Side-chain swaps in a minibinder against a DUF1311 domain-containing protein from Dyella

Target sequence: MKTARLNTLLASLLLIGPAAAQVASYDCANAATSTERAICASPSLGRKDVMVTTYYDLLLHLKPATAGMAYREFDDRLRNEQRQFLATRNACGANTSCLEKSYDDRLAVLRKTVGRNAAVVFDRPTTP

Starting binder, 64 residues: MKKKFKNKENITKEELQEYLDSFPDDPKKIKFPKIALKKVLSPENLSQAKLQGIADFFEEFFFQ

Predicted complex (target, then binder):
Amino acid sequence: MKTARLNTLLASLLLIGPAAAQVASYDCANAATSTERAICASPSLGRKDVMVTTYYDLLLHLKPATAGMAYREFDDRLRNEQRQFLATRNACGANTSCLEKSYDDRLAVLRKTVGRNAAVVFDRPTTP
Amino acid sequence: MKKKFKNKENITKEELQEYLDSFPDDPKKIKFPKIALKKVLSPENLSQAKLQGIADFFEEFFFQ
């Protein structure tokens, strides 16, 4: 009987980067593709990657208060759109301009989706 | 964008949780996304990148 093993020794060239607070949604020490490494090397892309992931994760936890039958369709579309985004992003390879546009386009869609599905009425707490 | 968090380079999970808890629980005052945000903040070990992203989201989403 064979067991699956996870003995990969890859932790290579990421350690060479300036460790400069490149902030992505994943551990940049484990970036495995040229796309992931390019994102980690760009502060602008790293921040956009975190924002995409934050909006996506929030939307995955969205449940309508009245439990509409449409939330399953919403969830499926959200996941499909994220898969398409990742495919488009990865097709950029390490091309920074391509990556920037891919992230900007995805963020625009996600922001609109949050706006359409969140009605926020609040009395914001006042700090002095 | 208006300043809300004093030091985003060292934002903590507790600071974000306190901010979220400062909003009323009354759904007439705030309906979305308190439950979802509590779930996004629930993991024990959130990276600094994730905490900063949530703080940026709070500032972008909750300010009028």

The site is a largely helical surface where target Met51, Tyr55, Leu58, Leu62, Val114, Ala118 and Phe122 form a hydrophobic patch beside charged Arg47, Asp57 and Arg111. The starting binder meets it with helices 2 and 3. All structures and binding outcomes here are computed, not measured.

Each candidate is made from and compared with the template, the best design so far. Swaps are always in the binder, and target residues are marked as such.

1. The first candidate combines Ile30Asp, Ala36Leu and Leu37Ala in helix 2 with Phe57Met in helix 3. In the template, Ile30 grazes target Val121 and Phe122, Ala36 rests on target His61, Leu37 has no lasting contact, and Phe57 lies against target Tyr55 and Leu58. The candidate is predicted to bind more weakly. It cannot be placed reliably on the target, so contacts do not explain the loss.

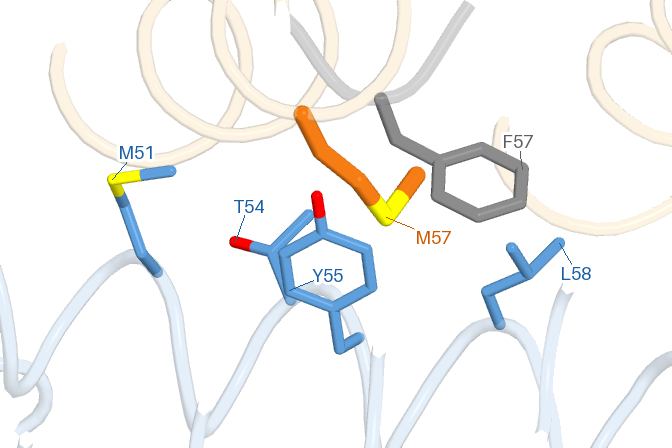
Phe57Met near target Met51, Thr54, Tyr55 and Leu58, with the old side chain gray, the new one orange and target residues blue. Here and below, any dashes link polar atoms that lie close in one sampled model; the description keeps to bonds found in a majority of the models.

2. Leu37Phe, at a position without a regular target partner, accompanies Glu60Gln in helix 3. Glu60 lies against target Tyr55 and Arg111, with a hydrogen bond to the former and a salt bridge to the latter. Predicted affinity is much lower, and no dependable pose emerges. Neutral glutamine cannot keep the salt bridge, which may matter in this template, but the swaps are not tested apart.

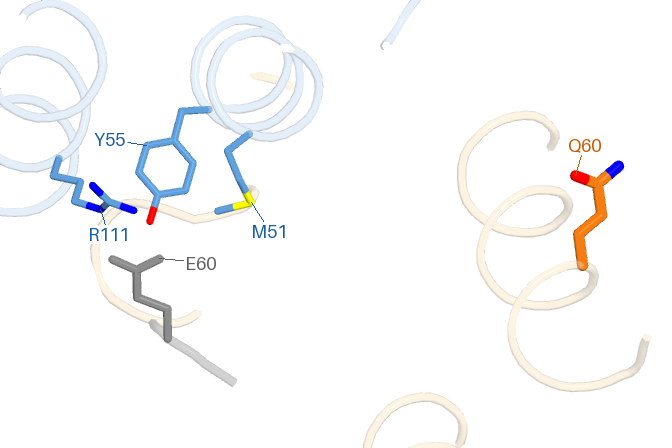
Glu60Gln near target Met51, Tyr55 and Arg111, with the candidate overlaid on the template's pose.

3. Phe23Ile changes a loop residue with no consistent contact, while Ala49Val, Lys50Arg and Glu60Trp change helix 3. Ala49 touches target Val23 and Val50, and Lys50 and Glu60 form salt bridges with target Asp57 and Arg111, respectively. The modelled interaction gets weaker. The binder's placement is uncertain, leaving the cause open.

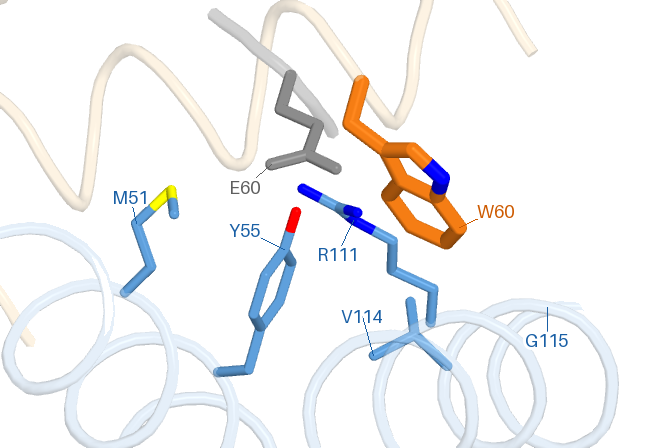
Glu60Trp near target Met51, Tyr55, Arg111 and Val114.

4. Lys29Ile, Lys31Asp and Leu37Tyr in helix 2 come with Phe57Asn. Lys29 brushes target Val121 and Phe122, Lys31 and Leu37 lack stable contacts, and Phe57 covers target Tyr55 and Leu58. This candidate is predicted to bind much more weakly, and its pose is unresolved. A small polar amide plausibly suits the hydrophobic patch poorly, though the other swaps may contribute.

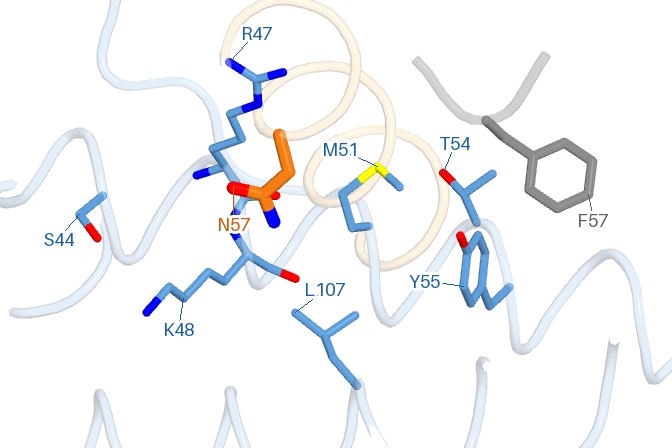
Phe57Asn, overlaid on the template's pose, with target residues including Arg47, Met51, Thr54 and Tyr55.

5. Pro33Leu replaces a helix 2 residue that makes no persistent contact with the target. Predicted affinity is higher, and the candidate becomes the template. The binder shifts, and Leu33 meets target Leu58. Binder Lys29 and Phe32 settle against target Phe122, while binder Ala36 replaces Phe32 against target Leu62. Leucine probably helps by adding nonpolar surface and by supplying the backbone NH that proline lacks for helical hydrogen bonding.

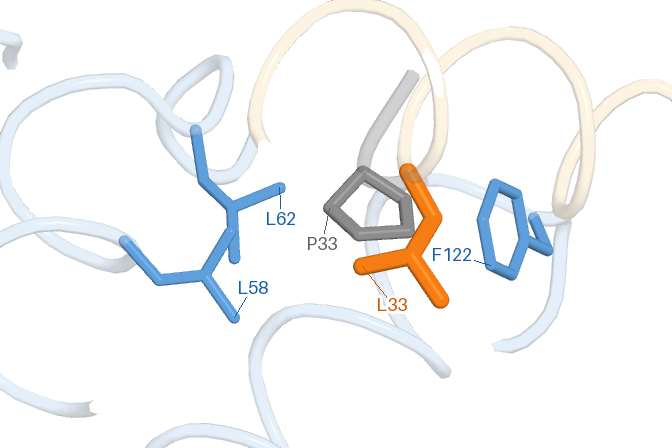
Pro33Leu near target Leu58, Leu62 and Phe122.

6. Asp56Glu lengthens a helix 3 side chain that now forms a salt bridge with target Arg47 and touches target Met51. Predicted affinity is essentially unchanged, so the template stays. Glu56 keeps the contact with target Met51 but not the salt bridge, and binder Glu60 no longer lies against target Arg111. The ion pair with target Arg47 appears to contribute little.

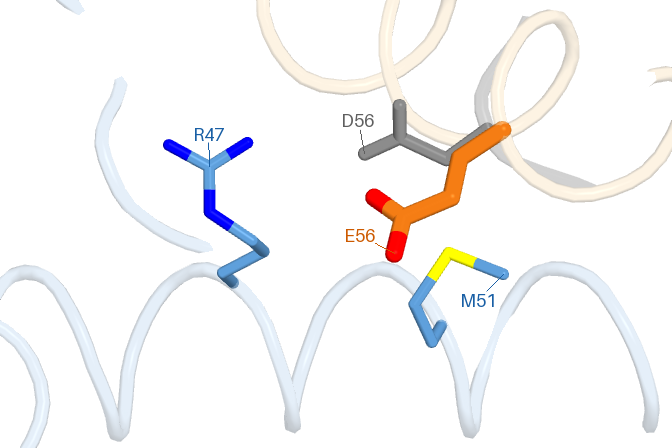
Asp56Glu near target Arg47 and Met51.

7. Ala49Leu, Gly53Thr, Asp56Glu and Phe62Leu all fall in helix 3. Ala49 touches target Gln22, Gly53 skims target Val50, Met51 and Thr54, Asp56 engages target Arg47 and Met51, and binder Phe62 now has no regular partner. The modelled interaction gets stronger, and all four swaps are carried forward. In a shifted pose, Leu49 lies against target Arg47 and Val50, Thr53 fits against target Met51, Thr54 and Tyr55, and Glu56 pairs with target Arg111. Binder Leu62 remains unengaged. Binder Phe32 reaches target Pro64, Phe57 reaches target Leu59, and Ser47 hydrogen-bonds to target Gln22, although binder Leu33 leaves target Leu58. Larger side chains at 49 and 53 probably fill vacant space, but no swap is isolated.

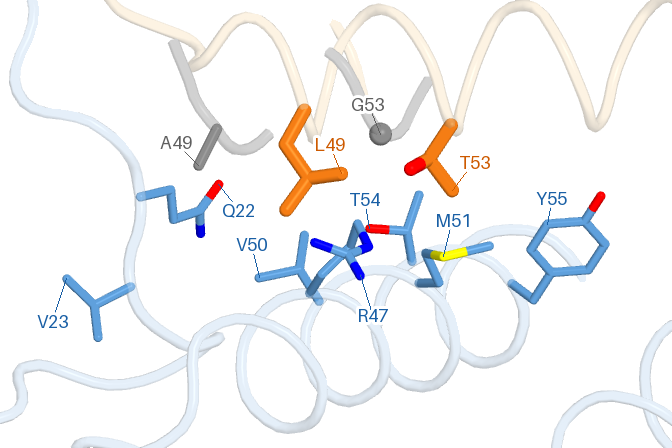
Ala49Leu and Gly53Thr near target Gln22, Arg47, Val50, Met51, Thr54 and Tyr55.

8. The swaps are Leu33His, Val40Ile, Glu56Phe and Phe61Leu. In helix 2, Leu33 touches target Leu62, and Val40 touches target Asp57 and Leu58. In helix 3, Glu56 pairs with target Arg111, and Phe61 sits among target Leu62, Val114, Ala118 and Phe122. Predicted affinity is lower. His33 only grazes target Leu62 and Leu61 loses it, Ile40 keeps just target Leu58, and Phe56 trades the salt bridge for a glancing contact with target Tyr55. Looser packing may be responsible, even though binder Phe32 and Phe58 gain target Leu62 and Leu58, respectively.

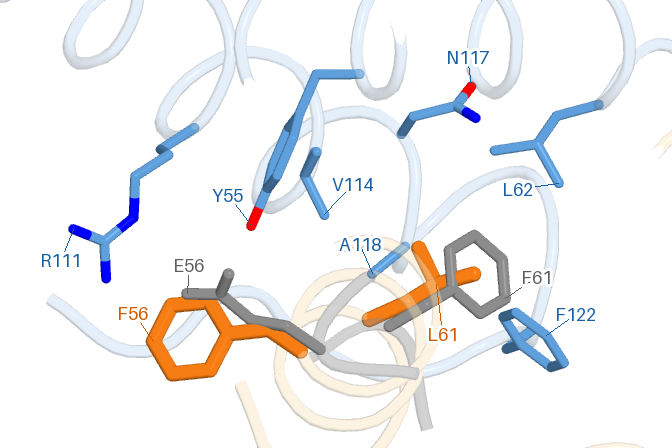
Phe61Leu and Glu56Phe near target Tyr55, Leu62, Arg111, Val114, Ala118 and Phe122.

9. Phe32Trp is paired with Glu56Asn. From helix 2, Phe32 lies against target Phe122 and the target loop of Lys63, Pro64 and Ala65, while Glu56 bridges to target Arg111. The modelled interaction is about as strong as before, and neither swap is kept. Trp32 retains the same partners, Asn56 merely brushes target Tyr55, and binder Val40 loses target Asp57. Unless the effects cancel, position 32 accepts a larger ring and the salt bridge at 56 is dispensable here.

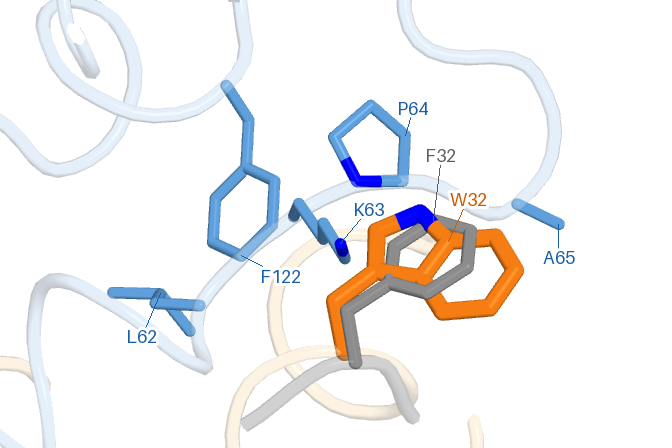
Phe32Trp near target Leu62, Lys63, Pro64, Ala65 and Phe122.

10. Glu15Asp, at a helix 1 position outside the interface, comes with Glu60Ile. Glu60 still has its hydrogen bond to target Tyr55 and salt bridge to target Arg111. The candidate is predicted to bind more tightly and becomes the template. Asp15 stays unengaged, whereas Ile60 nestles against target Tyr55, Arg111 and Val114, making it the likelier cause. Binder Glu56 takes over hydrogen bonding to target Tyr55. Binder Leu49 and Ile54 gain target Met51 and Leu58, respectively, and binder Lys29 leaves target Phe122. With Glu56 serving the polar partners, position 60 may be free to turn hydrophobic, an arrangement absent in candidates 2 and 3.

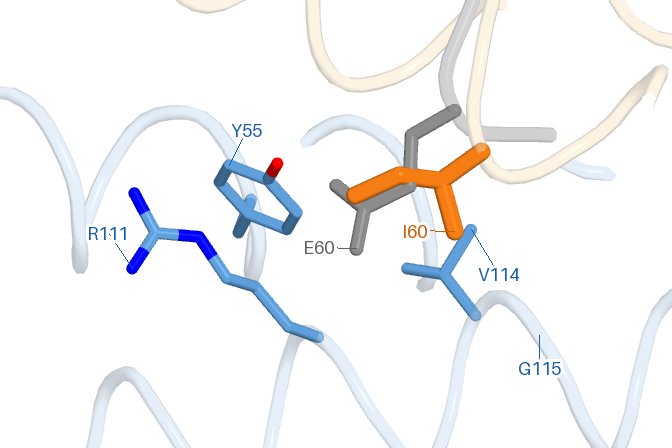
Glu60Ile near target Tyr55, Arg111, Val114 and Gly115.

11. Phe57Thr replaces a ring surrounded by target Tyr55, Leu58, Leu59, Leu62 and Val114. The modelled interaction gets much weaker. Thr57 falls short of target Leu59 and Leu62, and new contacts from binder Lys50 to target Thr54 and binder Gln64 to target Gly115 do not compensate. This lone swap suggests that the hydrophobic centre of the site needs a large side chain to fill it.

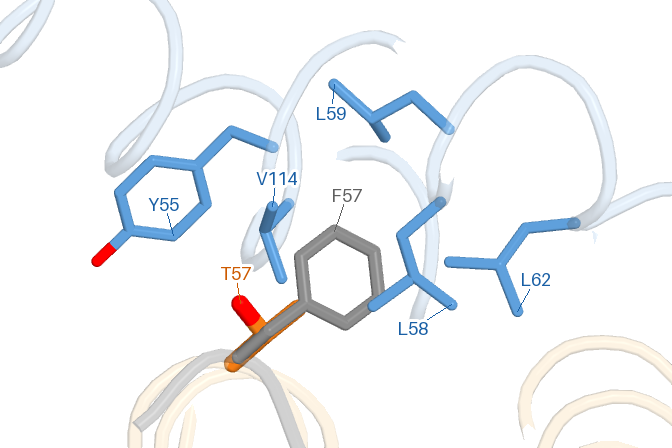
Phe57Thr among target Tyr55, Leu58, Leu59, Leu62 and Val114.

12. Phe57Tyr adds a hydroxyl to that same ring, and Gln64Asn shortens the terminal residue, which grazes target Gly115. Predicted affinity is lower. Asn64 behaves like its predecessor, but Tyr57 loses target Leu62. Binder Lys50 gains target Thr54, while binder Leu49 loses target Met51. The polar hydroxyl is probably hard to accommodate among the target's leucines.

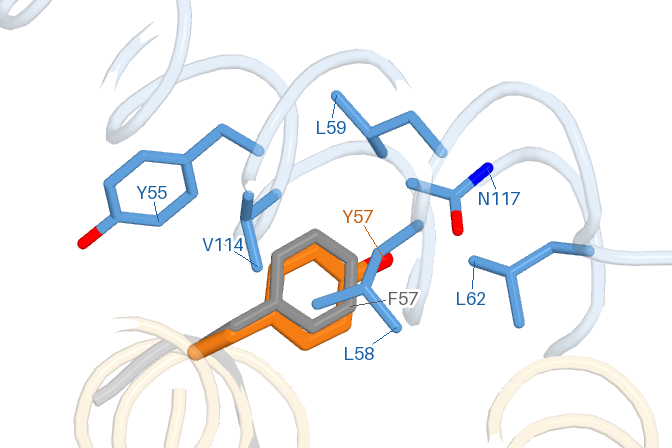
Phe57Tyr near target Tyr55, Leu58, Leu59, Leu62, Val114 and Asn117.

13. Glu56Lys reverses the charge of a residue that hydrogen-bonds to target Tyr55 and pairs with target Arg111. The candidate is predicted to bind much more weakly. It adopts a different pose, with Lys56 touching target Val50 and hydrogen-bonding to the backbone of target Gln22. Since neutral asparagine is tolerated in candidate 9, repulsion from target Arg111 is a likely cause, although the acid may also matter more now that binder Glu60 is gone.

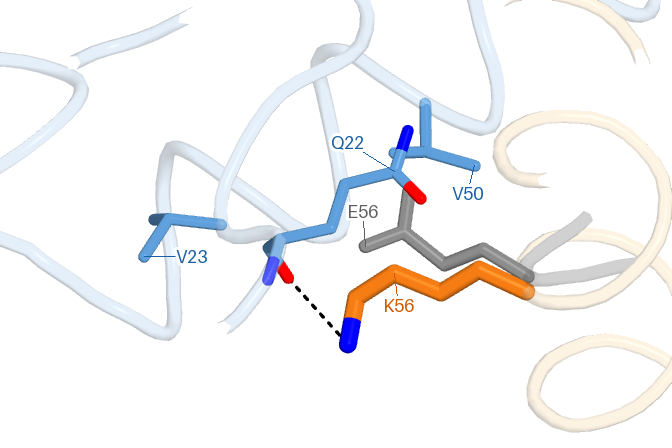
Glu56Lys near target Gln22, Val23 and Val50, with the template overlaid on the candidate's pose.

14. Phe32Ile and Phe61Tyr alter rings that both touch target Phe122. Phe32 also covers the target loop from Lys63 to Ala65, and Phe61 meets target Leu62, Val114 and Ala118. The modelled interaction gets weaker. Ile32 leaves the loop and touches target Leu62 and Phe122, while Tyr61 keeps its partners and adds target Asn117. Binder Lys50 gains a hydrogen bond to target Thr54, and binder Leu49 loses target Met51. Either uncovering the loop or burying a hydroxyl could account for the decline.

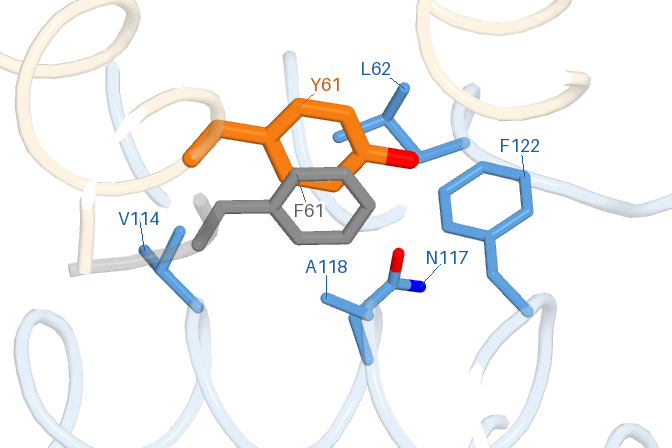
Phe61Tyr near target Leu62, Val114, Asn117, Ala118 and Phe122.

15. This candidate carries Phe32Ala, Ser42Lys, Lys50Glu and Thr53Val. Phe32 spans the same target loop and Phe122, Ser42 sits unengaged in a binder loop, Lys50 skims target Gln22, Val50 and Thr54, and Thr53 meets target Met51, Thr54 and Tyr55. Predicted affinity is lower. Ala32 keeps only target Phe122, Lys42 finds no partner, Glu50 rests on target Val50, and Val53 preserves threonine's contacts. Binder Leu49 again loses target Met51. Lost loop coverage is a plausible cause shared with candidate 14, though neither isolates it.

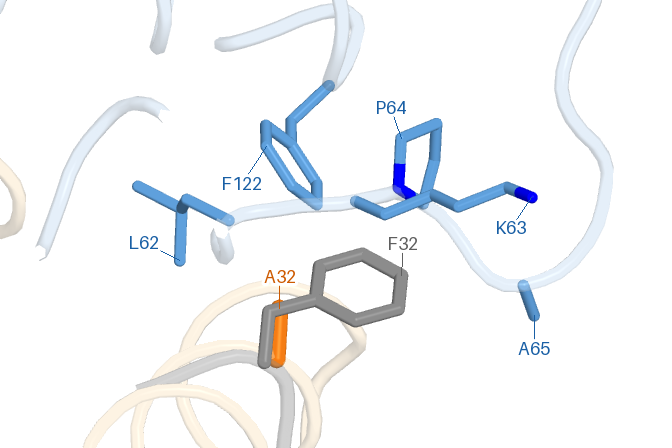
Phe32Ala near target Leu62, Lys63, Pro64, Ala65 and Phe122.

16. Lys39Arg in helix 2 joins Leu49Gly, Lys50Ile and Phe57Tyr. Lys39 leans on target His61, Leu49 covers target Arg47, Val50 and Met51, Lys50 has only glancing contacts, and Phe57 fills the hydrophobic centre. The modelled interaction gets much weaker. In a shifted pose, Arg39 adds a salt bridge to target Asp57 and Ile50 meets target Val50, but Gly49 scarcely reaches the surface and Tyr57 keeps only target Leu58 and Val114. Binder Lys29 and Phe32 gain contacts, while binder Ala36, Val40 and Phe61 lose some. Reduced packing at 49 and 57, perhaps with glycine loosening the helix, probably outweighs the gains.

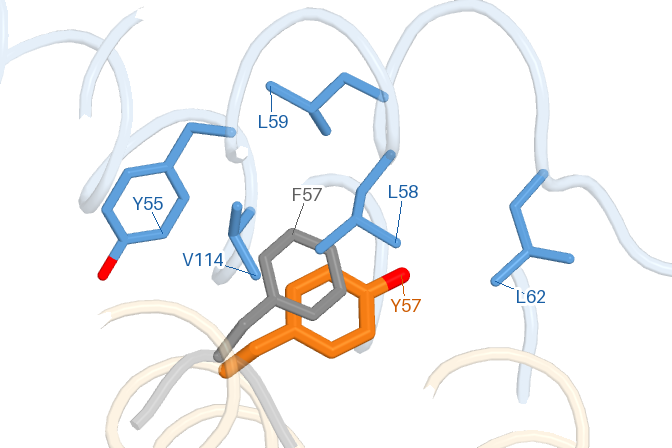
Phe57Tyr near target Tyr55, Leu58, Leu59, Leu62 and Val114.

The best design is candidate 10, which carries Glu15Asp, Pro33Leu, Ala49Leu, Gly53Thr, Asp56Glu, Glu60Ile and Phe62Leu. It is predicted to bind much more tightly than the starting binder, and its interface is modelled with confidence.

Final sequence: MKKKFKNKENITKEDLQEYLDSFPDDPKKIKFLKIALKKVLSPENLSQLKLQTIAEFFEIFLFQ

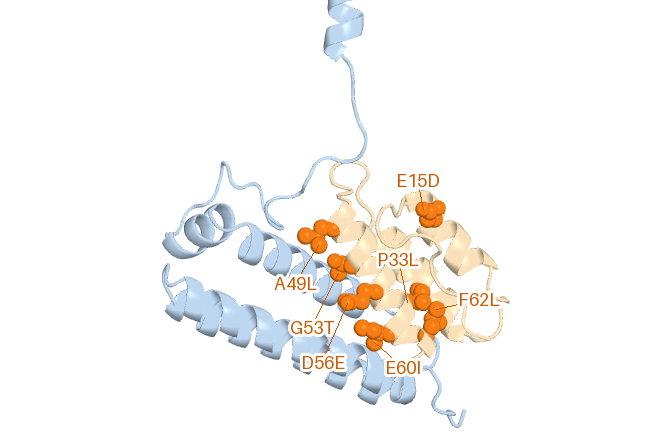
The final complex, with the target pale blue, the binder pale orange and side chains that differ from the start shown as orange spheres.

The predictions favor a mostly nonpolar face on binder helix 3. Its centre is Phe57, set among target Tyr55, Leu58, Leu59, Leu62 and Val114. On one side, binder Phe61 extends to target Ala118 and Phe122, and aliphatic Ile60 lies against target Tyr55, Arg111 and Val114. On the other, leucine at binder position 49 and a compact branched residue such as threonine at 53 cover the surface around target Met51. Glutamate at binder position 56 supplies a polar partner for target Tyr55 and Arg111. On helix 2, the predictions favor an aromatic ring at 32 against the target loop around Pro64, and leucine over proline at 33.

The clearest things to avoid in the binder, each predicted from a lone swap, are a small polar residue at 57 and a positive charge at 56. Tyrosine at 57, leucine or tyrosine at 61, a nonaromatic residue at 32 and glycine at 49 also appear unfavorable, though each is seen only alongside other swaps.